Researcher: The target is a zinc ribbon domain-containing protein from Chloroflexota, possibly just one domain of it. The site is mostly strands and loops, with a helical edge. The binder is an antibody Fv.

Target sequence: MMHIRCQRCGWSFTLSQEAVAAALEEVEAQKARHYSLECPHCRKVIKVPVQELRRHRPLSPQPESPPETQDSQE

Starting design: VH: EVQLVESGGGLVQPGGSLRLSCAASGYTFTDYNINWVRQAPGKGLEWVGRIFPDDGETQYSGKFKGRFTISADTSKNTAYLQMNSLRAEDTAVYYCARMDFLFDYYSYVWGQGTLVTVSS VL: DIQMTQSPSSLSASVGDRVTITCRSSQSLLHYEDDNELEWYQQKPGKAPKLLIYKASNLESGVPSRFSGSGSGTDFTLTISSLQPEDFATYYCFQDLSLPYTFGQGTKVEIK

Structure prediction before any mutation:
């Protein structure tokens, strides 16, 4: 499951494991840096980085890697 | 290493103006919001506003109505806080920060702050 | 605006004590029955705030397990199960459900 909160209106929703897998397949086929989707509430385009989709890839045995990317500091 | 570094603080007279800078590095600048938070000496934290660098949209606490403007220059990976009509109560340390929940976890990076002193 | 009220405003405690800080919001912070949009920050003098807990109960990476968050809706609690010397600081709750985002007034934890 991947939780997303719209930056404009604060609406929260989740992508299922199946939706994450499909999105990742699409962006890799297009060689895109982001998967774009619309907020269900306010329709703002949300750009999900490919790295975040890979972190939530459904078939991975648990790598011992927390989400300590460039987003986490100190 | 992801870093935010504030600059531009200093001494300014009441009614004056000052522009603060928040230089970002170590990440894709347009992927994350930049928030401004201030703290008066000996007081608590106060959220000022934020910018979405990808489309330039801004949001503010109403307390600063029309006096403060947040902007960004994506070519310089820098966000700005323009402060006008400054008052003594605006004396504070000003922080820029990534402090939003994104993509299943909390995005968290704070600068070390820059001091603004509003005094005659 | 959502007002965030912390209790107590200050406290004195000894190393090893269990410390409880409360935060009450003027409106429910529960977002669509999933998550409470409430964070806890620690701040030491001269330093930027440090995130401890996000979404009321999730421990940030690298934060010691003696810190925990609980509560839902309007009433929230930060607990330090066994206070350590490095825990003497000021603690803030923060809501990011609704604009303008707001902090509690802070709770200063001092050495007894």
């Amino acid at each position: 499951m991947m939780h997303i909160r719209c930056q404009r209106c604060g609406w929260s929703f989740t992508l299922s494991q199946e939706a994450v897998a499909a999105a990742l397949e699409e962006v890799e086929a297009q060689k895109a840096r982001h998967y774009s989707l619309e907020c269900p509430h306010c329709r703002k385009v949300i750009k999900v980085p490919v790295q975040e989709l890979r972190r939530h890839r459904p078939l991975s045995p648990q790598p011992e890697s927390p989400p300590e990317t460039q987003d986490s500091q100190e | 290493e992801v870093q935010l570094v504030e600059s531009g603080g200093g001494l300014v007279q009441p009614g004056g103006s000052l522009r603060l800078s928040c230089a970002a590095s170590g990440y894709t600048f347009t992927d994350y919001n930049i928030n401004w938070v201030r703290q008066a000496p000996g007081k608590g934290l106060e959220w000022v506003g934020r910018i979405f660098p990808d489309d330039g949209e801004t949001q503010y606490s109403g307390k600063f109505k029309g006096r403060f403007t947040i902007s960004a220059d994506t070519s310089k990976n820098t966000a700005y806080l323009q402060m006008n009509s400054l008052r003594a109560e605006d004396t504070a340390v000003y922080y820029c920060a990534r402090m939003d929940f994104l993509f299943d976890y909390y995005s968290y990076v704070w600068g070390q702050g820059t001091l603004v002193t509003v005094s005659s | 605006d959502i007002q965030m009220t912390q209790s107590p405003s200050s406290l004195s405690a000894s190393v090893g004590d269990r410390v409880t800080i409360t935060c009450r919001s003027s409106q429910s912070l529960l977002h669509y029955e999933d998550d409470n949009e409430l964070e806890w920050y620690q701040q030491k003098p001269g330093k930027a705030p440090k995130l401890l807990i996000y979404k009321a109960s999730n421990l940030e990476s690298g934060v010691p397990s003696r810190f925990s968050g609980s509560g839902s809706g309007t009433d929230f609690t930060l607990t330090i199960s066994s206070l350590q010397p490095e825990d003497f600081a000021t603690y803030y709750c923060f809501q990011d459900l609704s604009l303008p985002y707001t902090f509690g007034q802070g709770t200063k934890v001092e050495i007894k």

Modeller: Numbering runs sequentially along each chain. All structures and outcomes are computed rather than measured, with each effect drawn from comparing predicted interfaces.

Researcher: Light-chain H31 in CDR-L1 touches target G10, W11 and S12, and the backbone of light-chain D96 in CDR-L3 hydrogen-bonds to target R5. How do H31→T and D96→W together change predicted affinity?

Modeller: They probably lower it, so the starting sequence remains the working design. No reliable pose emerges, and neither change can be blamed individually.

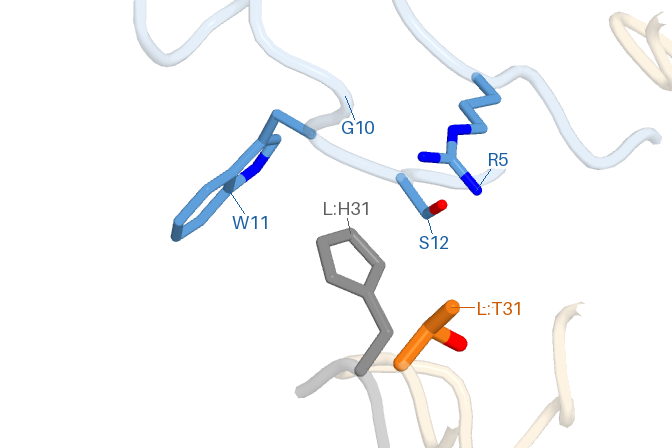
Light-chain H31→T near target R5, G10, W11 and S12, with the old side chain gray, the new one orange and target residues blue. Here and below, any dashes link polar atoms that lie close in one sampled model; the text goes by what most predictions agree on, which may be fewer bonds.

Researcher: Heavy-chain D31 in CDR-H1 hydrogen-bonds to target H34. Is D31→Q a gain, loss or wash?

Modeller: A predicted loss, so aspartate stays. The pose is uncertain, but this spot may prefer a short, negatively charged side chain.

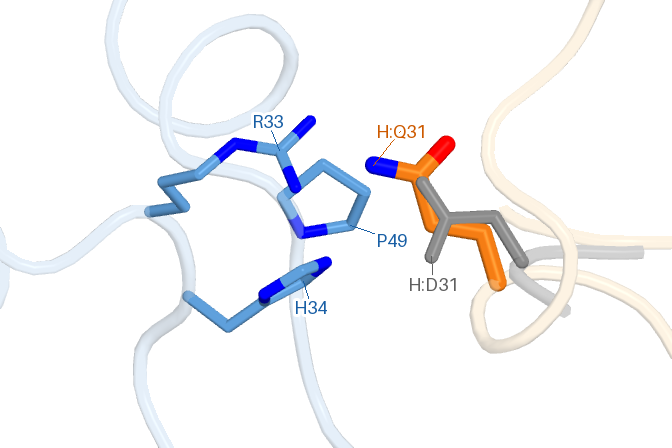
Heavy-chain D31→Q beside target R33, H34 and P49.

Researcher: Nearby, heavy-chain T28 hydrogen-bonds to target R33. Does T28→E help or harm?

Modeller: Neither, really, in the prediction, and threonine stays. Glutamate makes a salt bridge to that arginine, perhaps just trading one exposed polar contact for another.

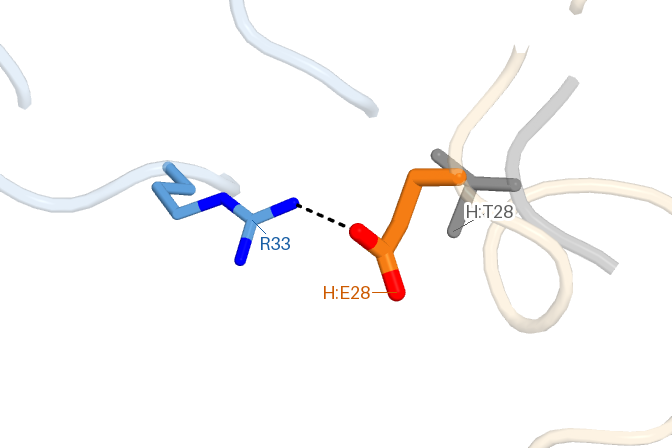
Heavy-chain T28→E with target R33.

Researcher: Heavy-chain D55 in CDR-H2 salt-bridges to target K44, while light-chain Y101 in CDR-L3 grazes target R5. What do D55→G and Y101→D do to affinity?

Modeller: They are expected to lower it, and both are dropped. There is no trustworthy pose to inspect. Removing the lysine's charged partner could matter, but so could losing the tyrosine.

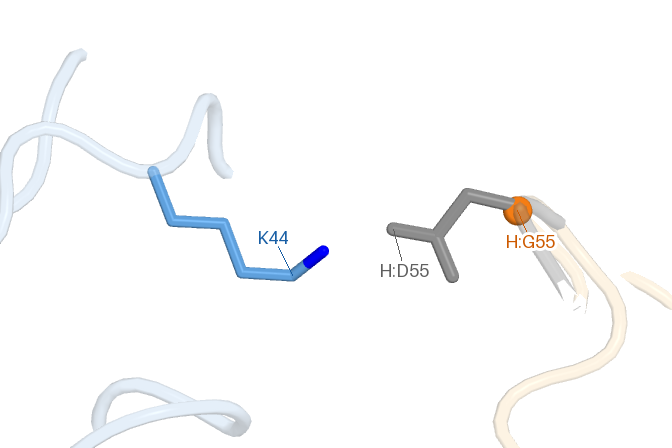
Heavy-chain D55→G near target K44, with the variant laid onto the earlier pose.

Researcher: Heavy-chain N33 in CDR-H1 only brushes target Q7. Gain, loss or wash for N33→V?

Modeller: A predicted gain, and this becomes the working design. Valine packs against target Q7, and heavy-chain D54 picks up a salt bridge to target K44. A compact nonpolar group probably fits against the glutamine better than an amide with little to bond to.

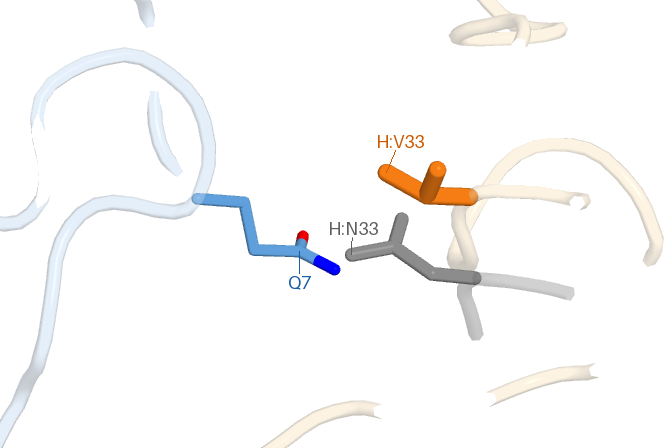
Heavy-chain N33→V with target Q7.

Researcher: Heavy-chain L102 in CDR-H3 rests against target Q7, and light-chain D96 now holds target R5 by a salt bridge as well as its backbone. Do L102→I and D96→T help or harm?

Modeller: They are predicted to help, and both carry forward. Heavy-chain I102 keeps the packing and adds a backbone-to-backbone hydrogen bond with target R5, while heavy-chain F101 settles against target R5 and Q7. Light-chain T96 retains the backbone bond without the salt bridge. Isoleucine favors extended backbones, which may suit pairing with a strand, though this variant cannot divide the credit.

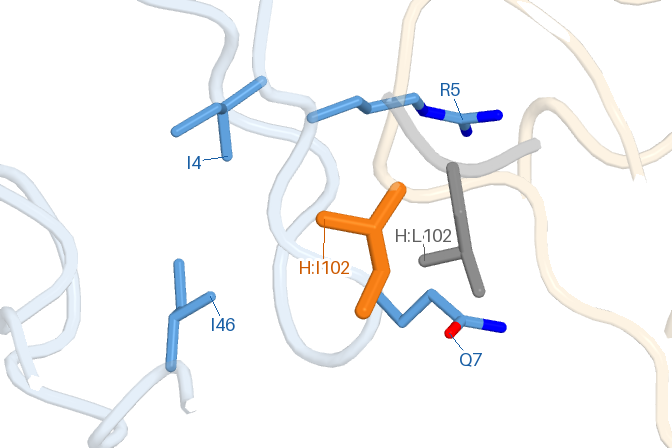
Heavy-chain L102→I among target I4, R5, Q7 and I46.

Researcher: Heavy-chain D104 in CDR-H3 lies against target H3, and light-chain L97 in CDR-L3 skims target R5. How does affinity respond to D104→E with L97→Y?

Modeller: It is predicted to fall, so neither is kept. Glutamate hydrogen-bonds to target H56 and the backbone of target H3, but tyrosine finds no stable contact, and heavy-chain D54 loses its bridge to target K44. Either change could be responsible.

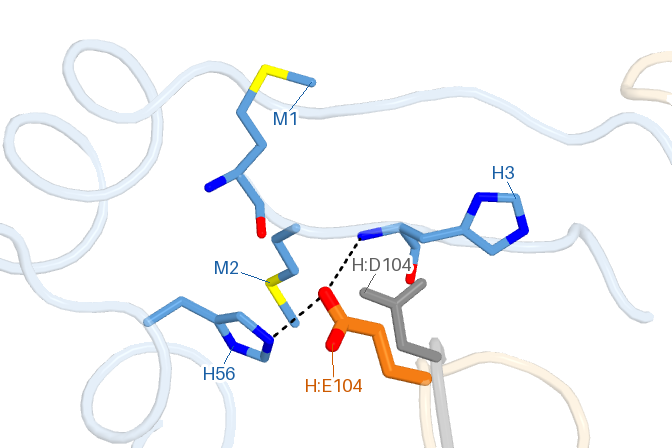
Heavy-chain D104→E near target M1, M2, H3 and H56.

Researcher: Light-chain Y32 in CDR-L1 packs against target S12. Quick check on Y32→N?

Modeller: A computed wash, leaving the working design unchanged. Asparagine hardly reaches the serine, suggesting that the ring's packing contributes little.

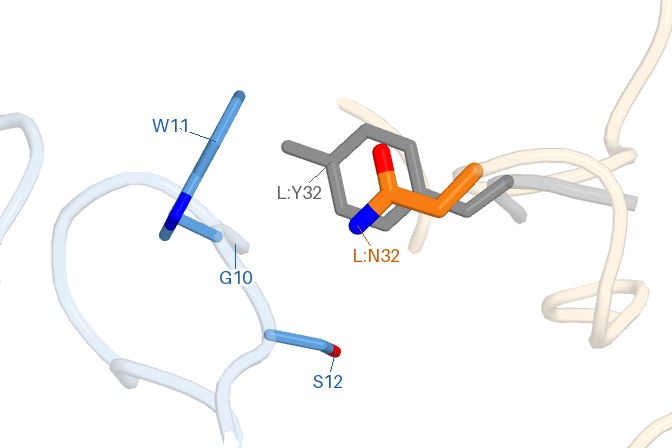
Light-chain Y32→N beside target G10, W11 and S12.

Researcher: Heavy-chain I102 bonds to the backbone of target R5 and leans on target Q7. Does reverting it, I102→L, help or harm?

Modeller: It harms predicted binding, so isoleucine stays. Leucine keeps both contacts, and others appear elsewhere, so contacts don't explain the result. It does isolate a preference for isoleucine in this background, perhaps because it branches closer to the backbone.

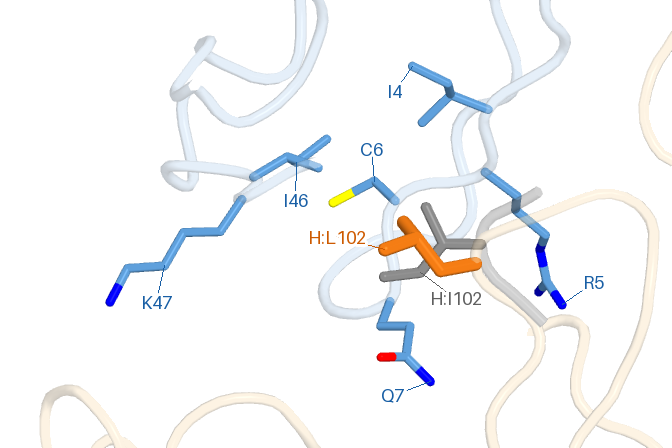
Heavy-chain I102→L among target I4, R5, C6, Q7, I46 and K47.

Researcher: Heavy-chain T30 in CDR-H1 grazes target K47, and light-chain Y32 still sits against target S12. How do T30→I and Y32→D affect affinity?

Modeller: They probably leave predicted affinity unchanged, and neither is adopted. Both new side chains make only glancing contact with those same partners, which may be why little happens.

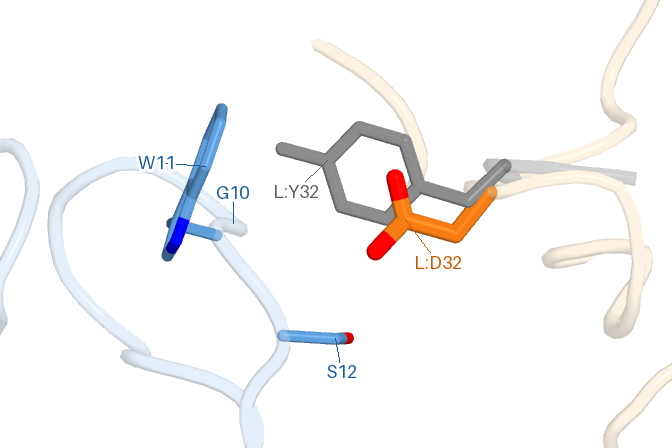
Light-chain Y32→D beside target G10, W11 and S12.

Researcher: Light-chain H31 hydrogen-bonds to target S12 and the backbone of target G10, next to the packing from light-chain Y32. Is H31→D with Y32→N a gain, loss or wash?

Modeller: A predicted gain, and both join the working design. Aspartate keeps the bond to target S12, while asparagine packs against target W11 and S12 and bonds to the serine's backbone. Heavy-chain D31 also gains a salt bridge to target R33, though heavy-chain D54 loses target K44. Since Y32→N alone is neutral, the aspartate seems to matter, possibly by letting its neighbor settle against the strand.

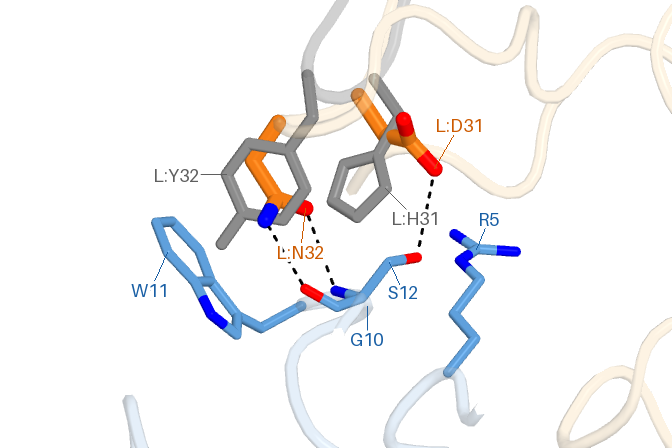
Light-chain H31→D and Y32→N near target R5, G10, W11 and S12, with the old binder laid onto the new pose.

Researcher: In CDR-H3, heavy-chain F101 packs against target R5 and Q7, and heavy-chain I102 against target I4 and Q7. Both make backbone hydrogen bonds. Do F101→Y and I102→G help or harm?

Modeller: The prediction is harm, and both are discarded. Tyrosine keeps only the packing on target R5, and glycine only the backbone bond to it. Both lose target Q7. Glycine plausibly leaves a gap and loosens the loop, but the tyrosine may contribute too.

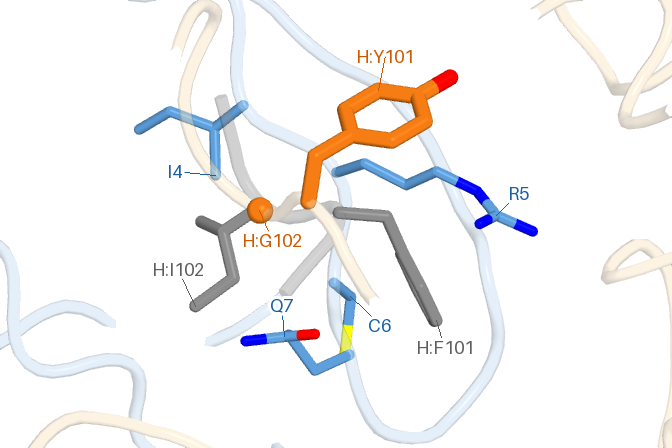
Heavy-chain F101→Y and I102→G with target I4, R5, C6 and Q7.

Researcher: Take heavy-chain F101 again, along with light-chain N32, which lies against target W11 and S12. How do F101→W and N32→S change affinity?

Modeller: They probably lower it in the prediction, so the working design stands. Tryptophan still packs against target R5 and Q7 but loses the backbone hydrogen bond to Q7. Serine keeps its bond to the backbone of target S12, yet packs only on target W11. Either loss might account for the result.

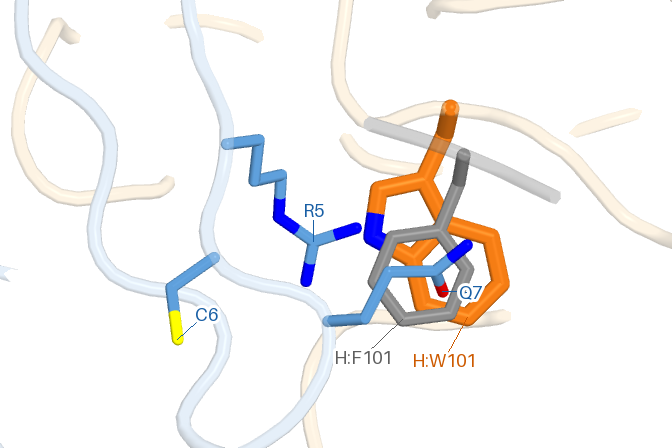
Heavy-chain F101→W with target R5, C6 and Q7.

Researcher: Light-chain D31 hydrogen-bonds to target S12. Gain, loss or wash for D31→W?

Modeller: A large predicted loss, so aspartate remains. Tryptophan reaches target G10, W11 and Q73, but the pose shifts. Salt bridges to target R33 and K47 disappear, and light-chain K55 comes close to the like-charged target R5. The bulky ring seems to win local contacts at the expense of the overall fit.

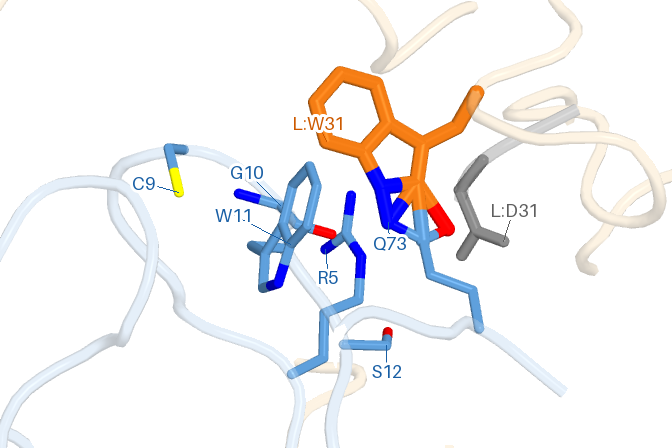
Light-chain D31→W near target R5, C9, G10, W11, S12 and Q73.

Researcher: Heavy-chain D55 still forms its salt bridge with target K44. Does D55→N help or harm?

Modeller: It harms predicted binding greatly and is dropped. Asparagine scarcely touches target R8 and K44, and salt bridges also vanish from heavy-chain D31, D54 and E57. With size nearly unchanged, the missing charge is the likely cause, consistent with the earlier variant containing glycine here.

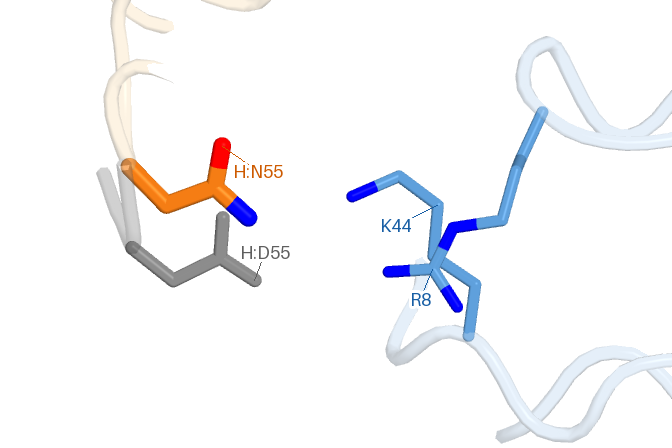
Heavy-chain D55→N with target R8 and K44.

Researcher: Which design comes out best overall?

Modeller: The one combining heavy-chain N33→V and L102→I with light-chain H31→D, Y32→N and D96→T. It is predicted to bind far better than the start, with a confidently modelled interface.

Final design: VH: EVQLVESGGGLVQPGGSLRLSCAASGYTFTDYVINWVRQAPGKGLEWVGRIFPDDGETQYSGKFKGRFTISADTSKNTAYLQMNSLRAEDTAVYYCARMDFIFDYYSYVWGQGTLVTVSS VL: DIQMTQSPSSLSASVGDRVTITCRSSQSLLDNEDDNELEWYQQKPGKAPKLLIYKASNLESGVPSRFSGSGSGTDFTLTISSLQPEDFATYYCFQTLSLPYTFGQGTKVEIK

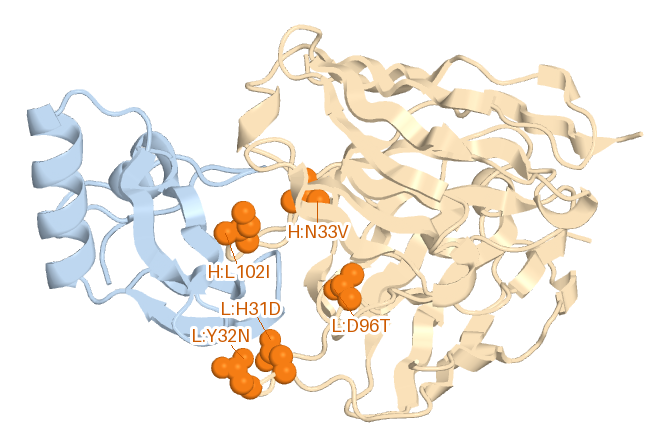
The final complex, with the target pale blue, the binder pale orange and side chains that differ from the start shown as orange spheres.

Researcher: So what does this target want from a binder?

Modeller: The predictions favor close nonpolar packing around target Q7, from heavy-chain V33, F52, F101 and I102, with the isoleucine's backbone paired to target R5. Heavy-chain F103 covers target M2, V48, P49 and E52, though no variant tests it.

Around that center, they favor acids facing the target's basic residues. The clearest case is heavy-chain D55 at target K44, supported by heavy-chain D54 and E57, with heavy-chain D31 near target R33 and H34. Light-chain E37 and T96 hold target R5, and the small polar pair of light-chain D31 and N32 suits target W11 and S12. Heavy-chain 28 and 30 look more tolerant.

The predictions argue against neutralizing heavy-chain D55 or D31, putting leucine at heavy-chain 102, or placing a bulky ring at light-chain 31. Larger rings at heavy-chain 101 and glycine at heavy-chain 102 also look unfavorable, though they appear only alongside other changes.